The binder covered a mixed surface of a nitroreductase from Actinomycetota: a largely hydrophobic helix near the amino terminus, the glycine-rich loop after it, a stretch of β-strands and a neighbouring patch of aromatic residues. Arginines and lysines were scattered across this site.

Target sequence: MAYLKPPPLTRHVANPLAMRLGGRGVATLTVTGRRTGRPRKVPVIPVDIGEKHYLVSPYGESDWVRNLRAAGRGALSRKGHAENFNASEVPPEQREAIIARYRAVAGHSVDRCFAQMPAPADHPVFQVVRAGQTT

Starting design, a 68-residue minibinder with two helices: SEEELEEIAELAILLEGIAPGILMYKMRMDAEGDGEQEDEEVELAVKIINSLWRIRDYLVRNFLLKSQ

All structures and binding outcomes described here are computational estimates, and none has been measured.

In the starting model, the binder's first helix ran from target L9 to target Y59 and W64. Its second helix returned past target K41 and V26 to L21 and A14. Mutations always refer to the binder, and each was made on the best design so far and compared with it.

The first mutant, E6L, was predicted to bind about as well as the starting design. In the first helix, E6 had rested against target P8 and L9 and hydrogen-bonded to the backbone of L9. Leucine cannot form that bond with its side chain, and it only grazed L9. Elsewhere, binder D34 and G35 gained backbone hydrogen bonds to target R40, which may have offset the loss. The mutation was not kept.

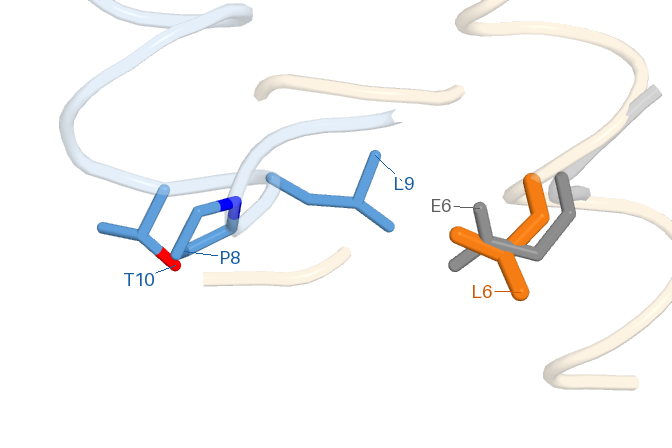
E6L beside target P8, L9 and T10, with the old side chain in gray, the new one in orange and target residues in blue. These views use one predicted model apiece and draw its polar contacts as dashes; the discussion ignores those that don't recur across predictions.

V42I, in the second helix, left predicted binding essentially unchanged. Valine lay against target K41 and V42, and the larger isoleucine reached target P43 as well. There was apparently room for the extra carbon but little to gain from it, so valine stayed.

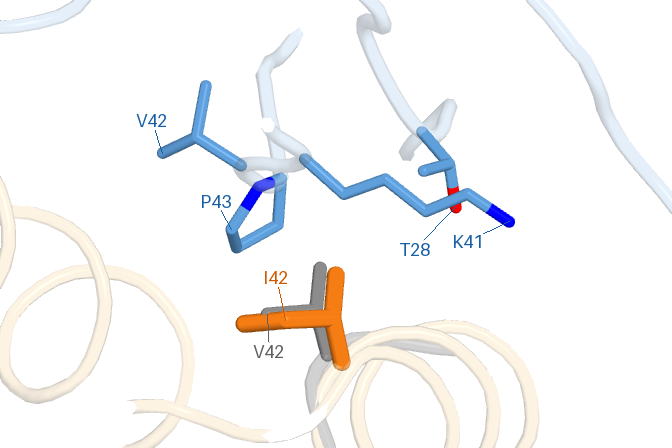
V42I with target T28, K41, V42 and P43.

W53D made the design far more likely to bind, by the model. The tryptophan, on the second helix, had leaned on target G25, which offers a large ring no side chain to pack against. Aspartate touched target G23, accepted a hydrogen bond from the backbone of target R24 and formed a salt bridge with its side chain. Binder P20 also came into contact with R24. A small carboxylate probably suited this loop because it could use both the exposed backbone and the positive charge. This mutant became the best design so far.

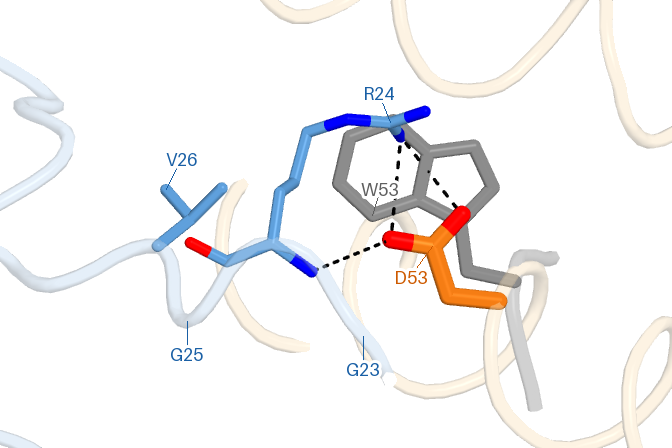
W53D against target G23, R24, G25 and V26.

On that background, the predicted effect of E43D was neutral. Glutamate in the second helix had a hydrogen bond to target T28 and a salt bridge to target K41. Aspartate, though one methylene shorter, preserved both, which plausibly explained the tie. E43 was retained.

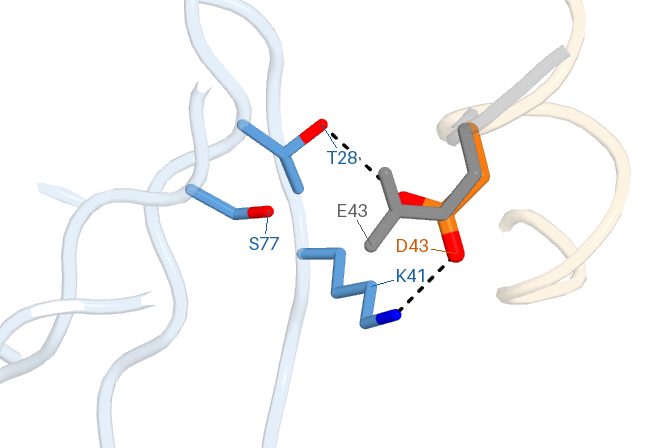
E43D with target T28, K41 and S77.

The K26V mutant was predicted to bind more weakly and was set aside. Both side chains touched target P43 from the first helix, so the direct contacts did not explain the result. Farther away, binder V46 lost touch with target A27, and binder R56 with target L17. Valine is β-branched and less suited to a helix than lysine, and it may have subtly altered how the binder sat.

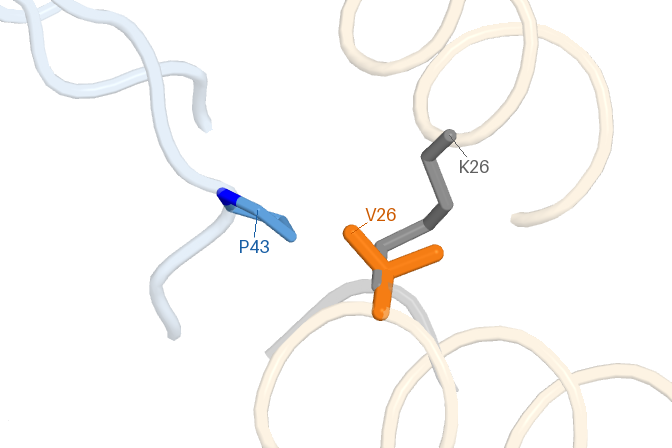
K26V next to target P43.

For R28Q, the predicted effect was negative. Like the arginine it replaced in the first helix, glutamine lay against target Y59, and it added a hydrogen bond to target W64. However, contacts rearranged elsewhere: binder E16 picked up target R24 and H108, while binder L23 lost its packing against target V26, P43 and I45. Losing this hydrophobic cluster probably cost more than the new polar contacts returned. R28 was kept.

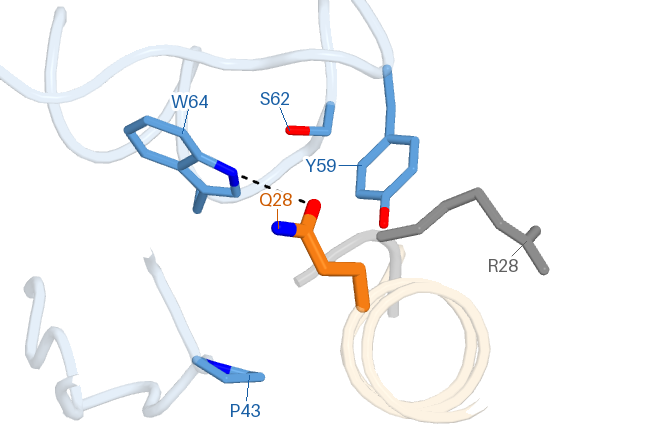
R28Q with target P43, Y59, S62 and W64, the old binder superimposed on the new pose.

By the model, R56W was less likely to bind. From the second helix, arginine had touched target L17 and R20 and donated a hydrogen bond to the L17 backbone, despite sitting near the like charge of R20. Tryptophan removed that charge and settled against target L17 and L21, but the hydrogen bond disappeared. So did the packing of binder E16 against target R20 and of binder V60 against target L17. The bulky ring may have crowded its neighbours, and it was not adopted.

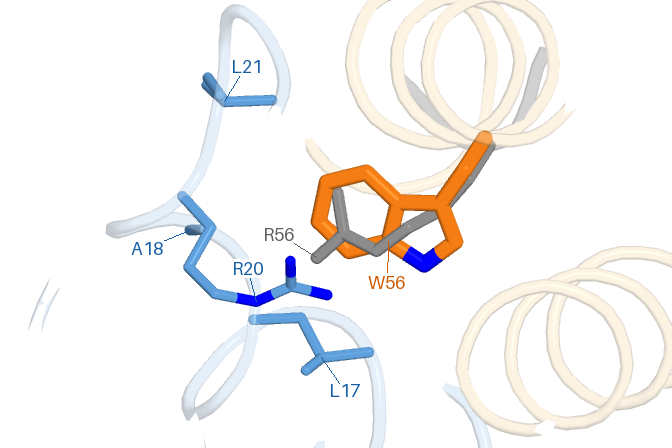
R56W among target L17, A18, R20 and L21.

At the same position, R56N made no appreciable difference to predicted binding. Asparagine merely brushed target L17, giving up the arginine's hydrogen bond, while new contacts appeared elsewhere, including a hydrogen bond from binder Q68 to target N15. The arginine's own contacts thus seemed dispensable, which supported bulk as the trouble with tryptophan. The best design so far still carried W53D alone.

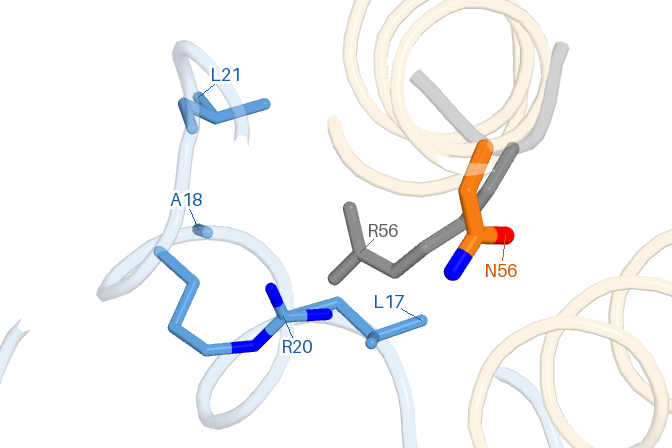
R56N among target L17, A18, R20 and L21.

With D39N, the design was predicted to bind more tightly. Near the start of the second helix, aspartate had simply rested against target K41. Asparagine touched target R40 and K41 and hydrogen-bonded to the backbone of target P39 and K41. The two side chains are similar in size, but an amide can donate hydrogen bonds as well as accept them, which probably made it the better partner for an exposed strand. The gain came even though binder D53 lost its bond to the backbone of target R24. D39N was carried forward with W53D.

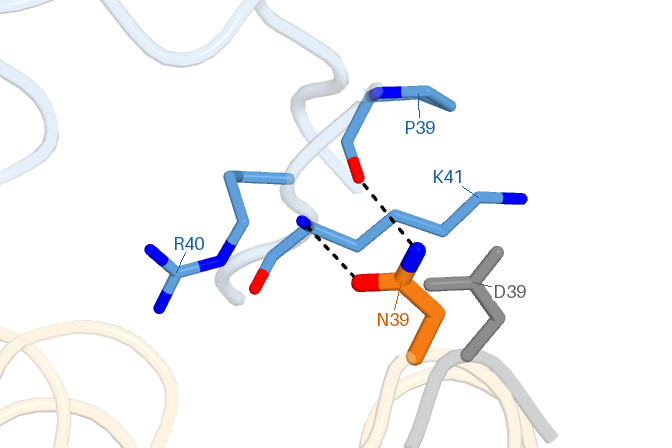
D39N along target P39, R40 and K41.

E43D was then tried on D39N/W53D, and the prediction again hardly moved. Either acid packed against target K41 and formed a salt bridge with it. The flexible lysine could presumably accommodate both lengths, and glutamate remained in place.

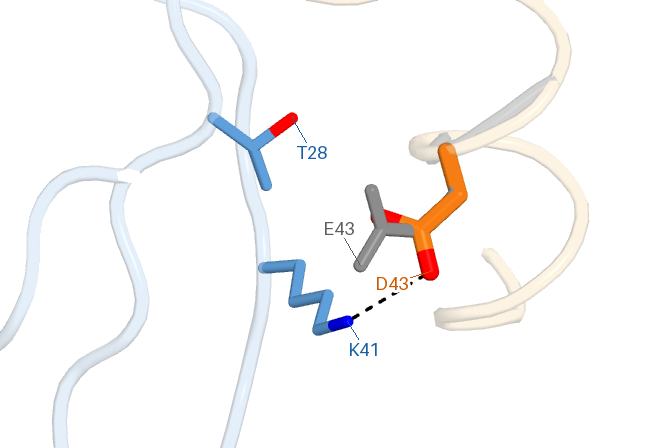
E43D with target T28 and K41.

The D57Y mutant was about as likely to bind as its parent, by the model, and was not kept. Aspartate in the second helix had touched target L21 and hydrogen-bonded to the backbone of target G22 and G23. Tyrosine kept only the L21 contact, and some packing was lost elsewhere. The contacts did not explain why these losses were tolerated.

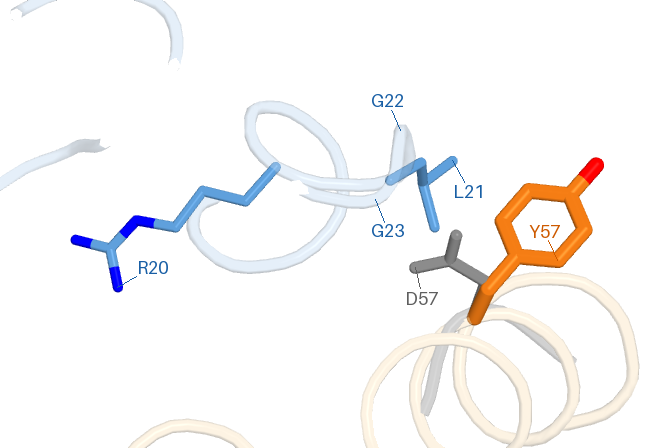
D57Y beside target R20, L21, G22 and G23.

R56K had a neutral predicted effect. In this background the arginine lay against target R20, close to its positive charge, whereas lysine hydrogen-bonded to the R20 backbone. As with asparagine, changing the polar contacts at this position seemed to matter little. Arginine stayed.

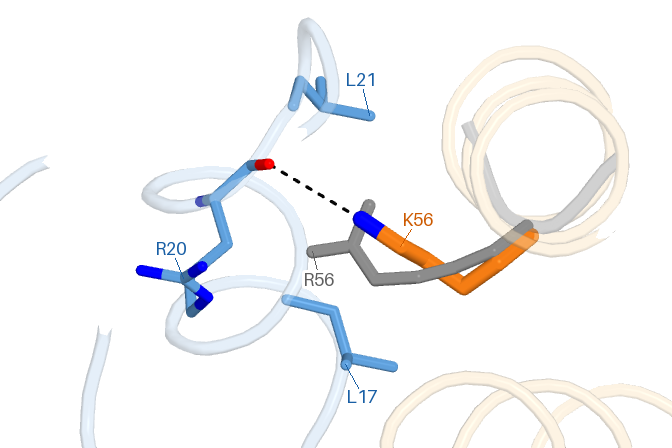
R56K near target L17, R20 and L21.

E16W weakened predicted binding. The glutamate, in the first helix, had touched target L17 and formed a salt bridge with target R20. Tryptophan found no stable partner, and the binder shifted on the target: binder E6 let go of target P8 and L9, while binder M27 gained target P43 and V44. The salt bridge may have helped hold the helix in position, although this mutant could not separate lost charge from added bulk. E16 was retained.

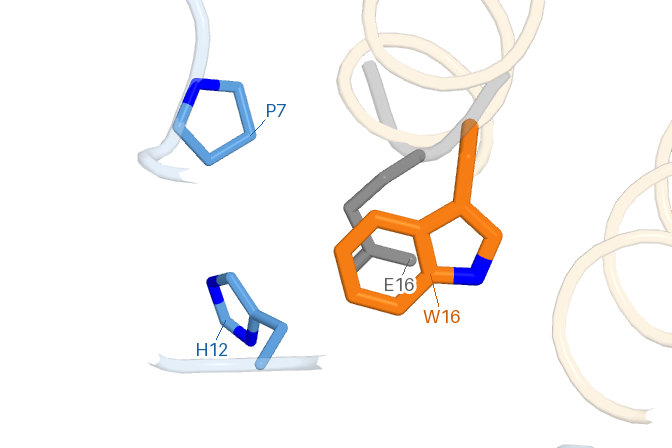
E16W with target P7 and H12, the old binder superimposed on the new pose.

The charge reversal E10R left the design no more and no less likely to bind, by the model. Both side chains lay against target L9, a nonpolar contact that the carbon stem of either could supply. Charge appeared unimportant at this point on the first helix, and the mutation was dropped.

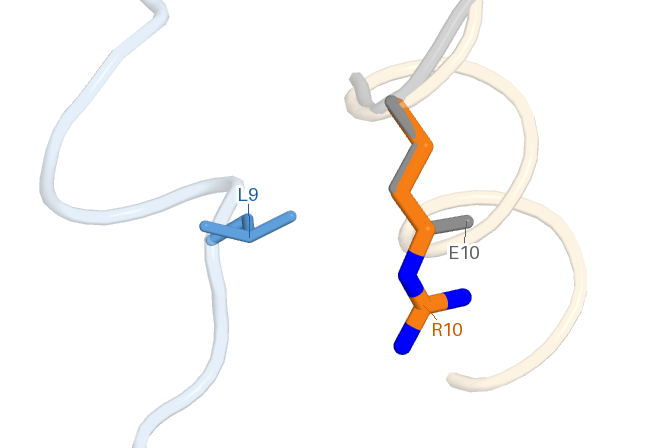
E10R next to target L9.

Predicted binding also held level with E6D. Aspartate kept the hydrogen bond to the backbone of target L9 but lost the glutamate's packing against target P8 and L9. Together with E6L, this suggested that the interface depended little on the side chain here. The best design so far remained D39N/W53D.

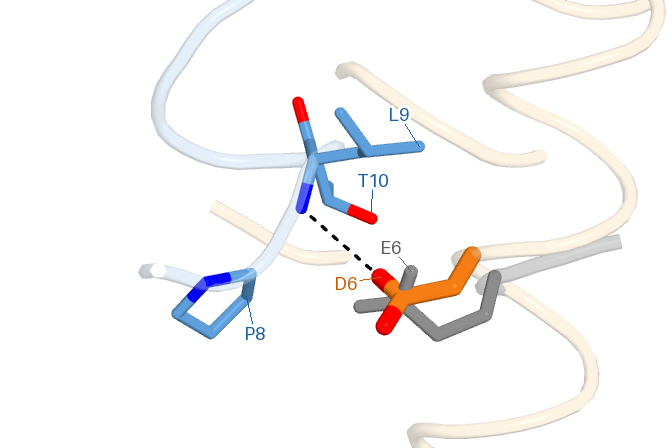
E6D beside target P8, L9 and T10.

The predicted effect of P20D was positive. Proline had touched target R24 and S109 from within the first helix. Aspartate kept the S109 contact and formed a salt bridge with R24, the same arginine that binder D53 had engaged from the other helix. A few packing contacts elsewhere were lost, including that of D53 with target G23. The added charge pair was a likely source of the gain, though removing a proline, which interrupts helical hydrogen bonding, may also have helped. P20D joined the best design so far.

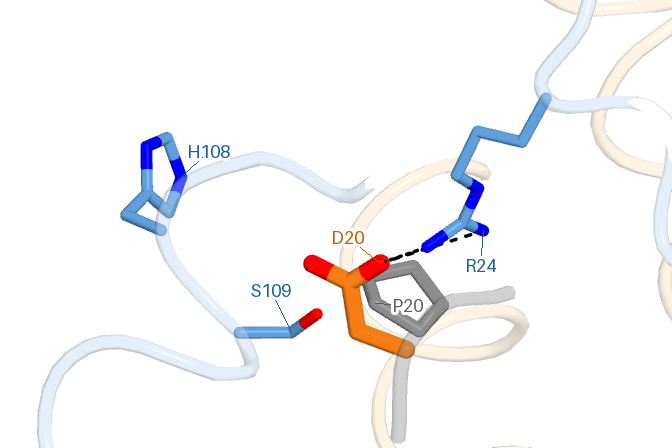
P20D with target R24, H108 and S109.

N39D, which restored the starting residue, was predicted to bind more weakly. Aspartate still touched target K41, but the hydrogen bonds to the backbone of target P39 and K41 were gone. The comparison had now favored asparagine in both directions and on different backgrounds, strengthening the inference that those bonds mattered. N39 was kept.

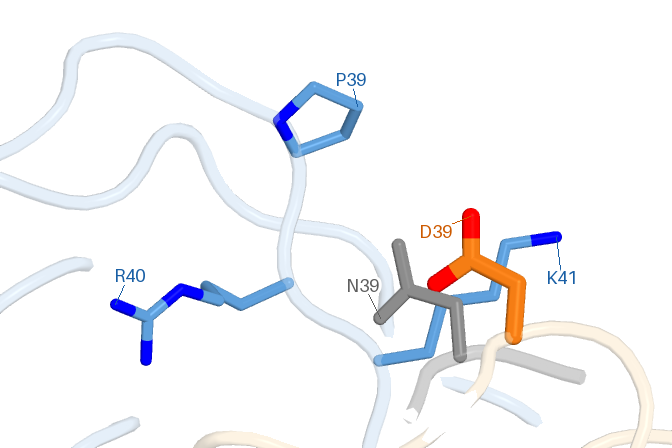
N39D along target P39, R40 and K41.

The best design overall was P20D/D39N/W53D. By the model, it was far more likely to bind than the starting design, and its interface was predicted with confidence.

Final sequence: SEEELEEIAELAILLEGIADGILMYKMRMDAEGDGEQENEEVELAVKIINSLDRIRDYLVRNFLLKSQ

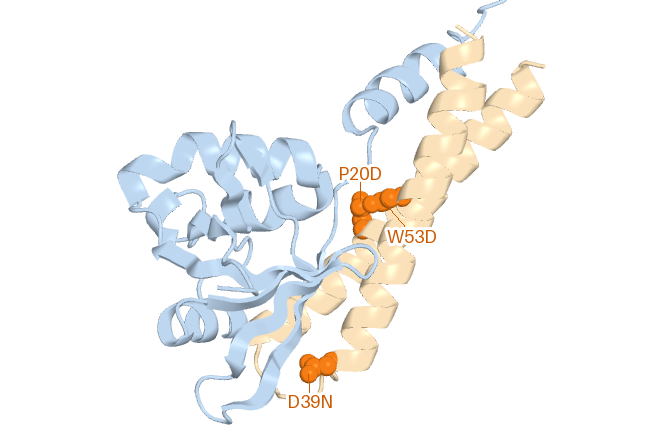
The whole final complex, with the target in pale blue, the binder in pale orange and the side chains that differ from the start as orange spheres.

Against this target, the predictions favor short polar side chains matched to exposed charge and backbone. Aspartate at binder position 53 gave the largest gain, and aspartate at position 20 added a second salt bridge to target R24. At position 39 they favor asparagine over aspartate, apparently because the amide can bond to the backbone of target P39 and K41. They also favor keeping binder E16 opposite target R20, binder K26 against target P43 and binder R28 against target Y59. Between these polar contacts, binder L23, M24, M27, V46 and I49 covered the nonpolar surface around target V26, P43 and Y59, although none was tested directly.

Binder positions 6, 10, 42, 43 and 57 tolerated the replacements tried, and position 56 accepted other polar residues. The choices to avoid, by the model, are tryptophan at 16, 53 or 56, valine at 26, and changes such as R28Q that gain hydrogen bonds while giving up hydrophobic packing.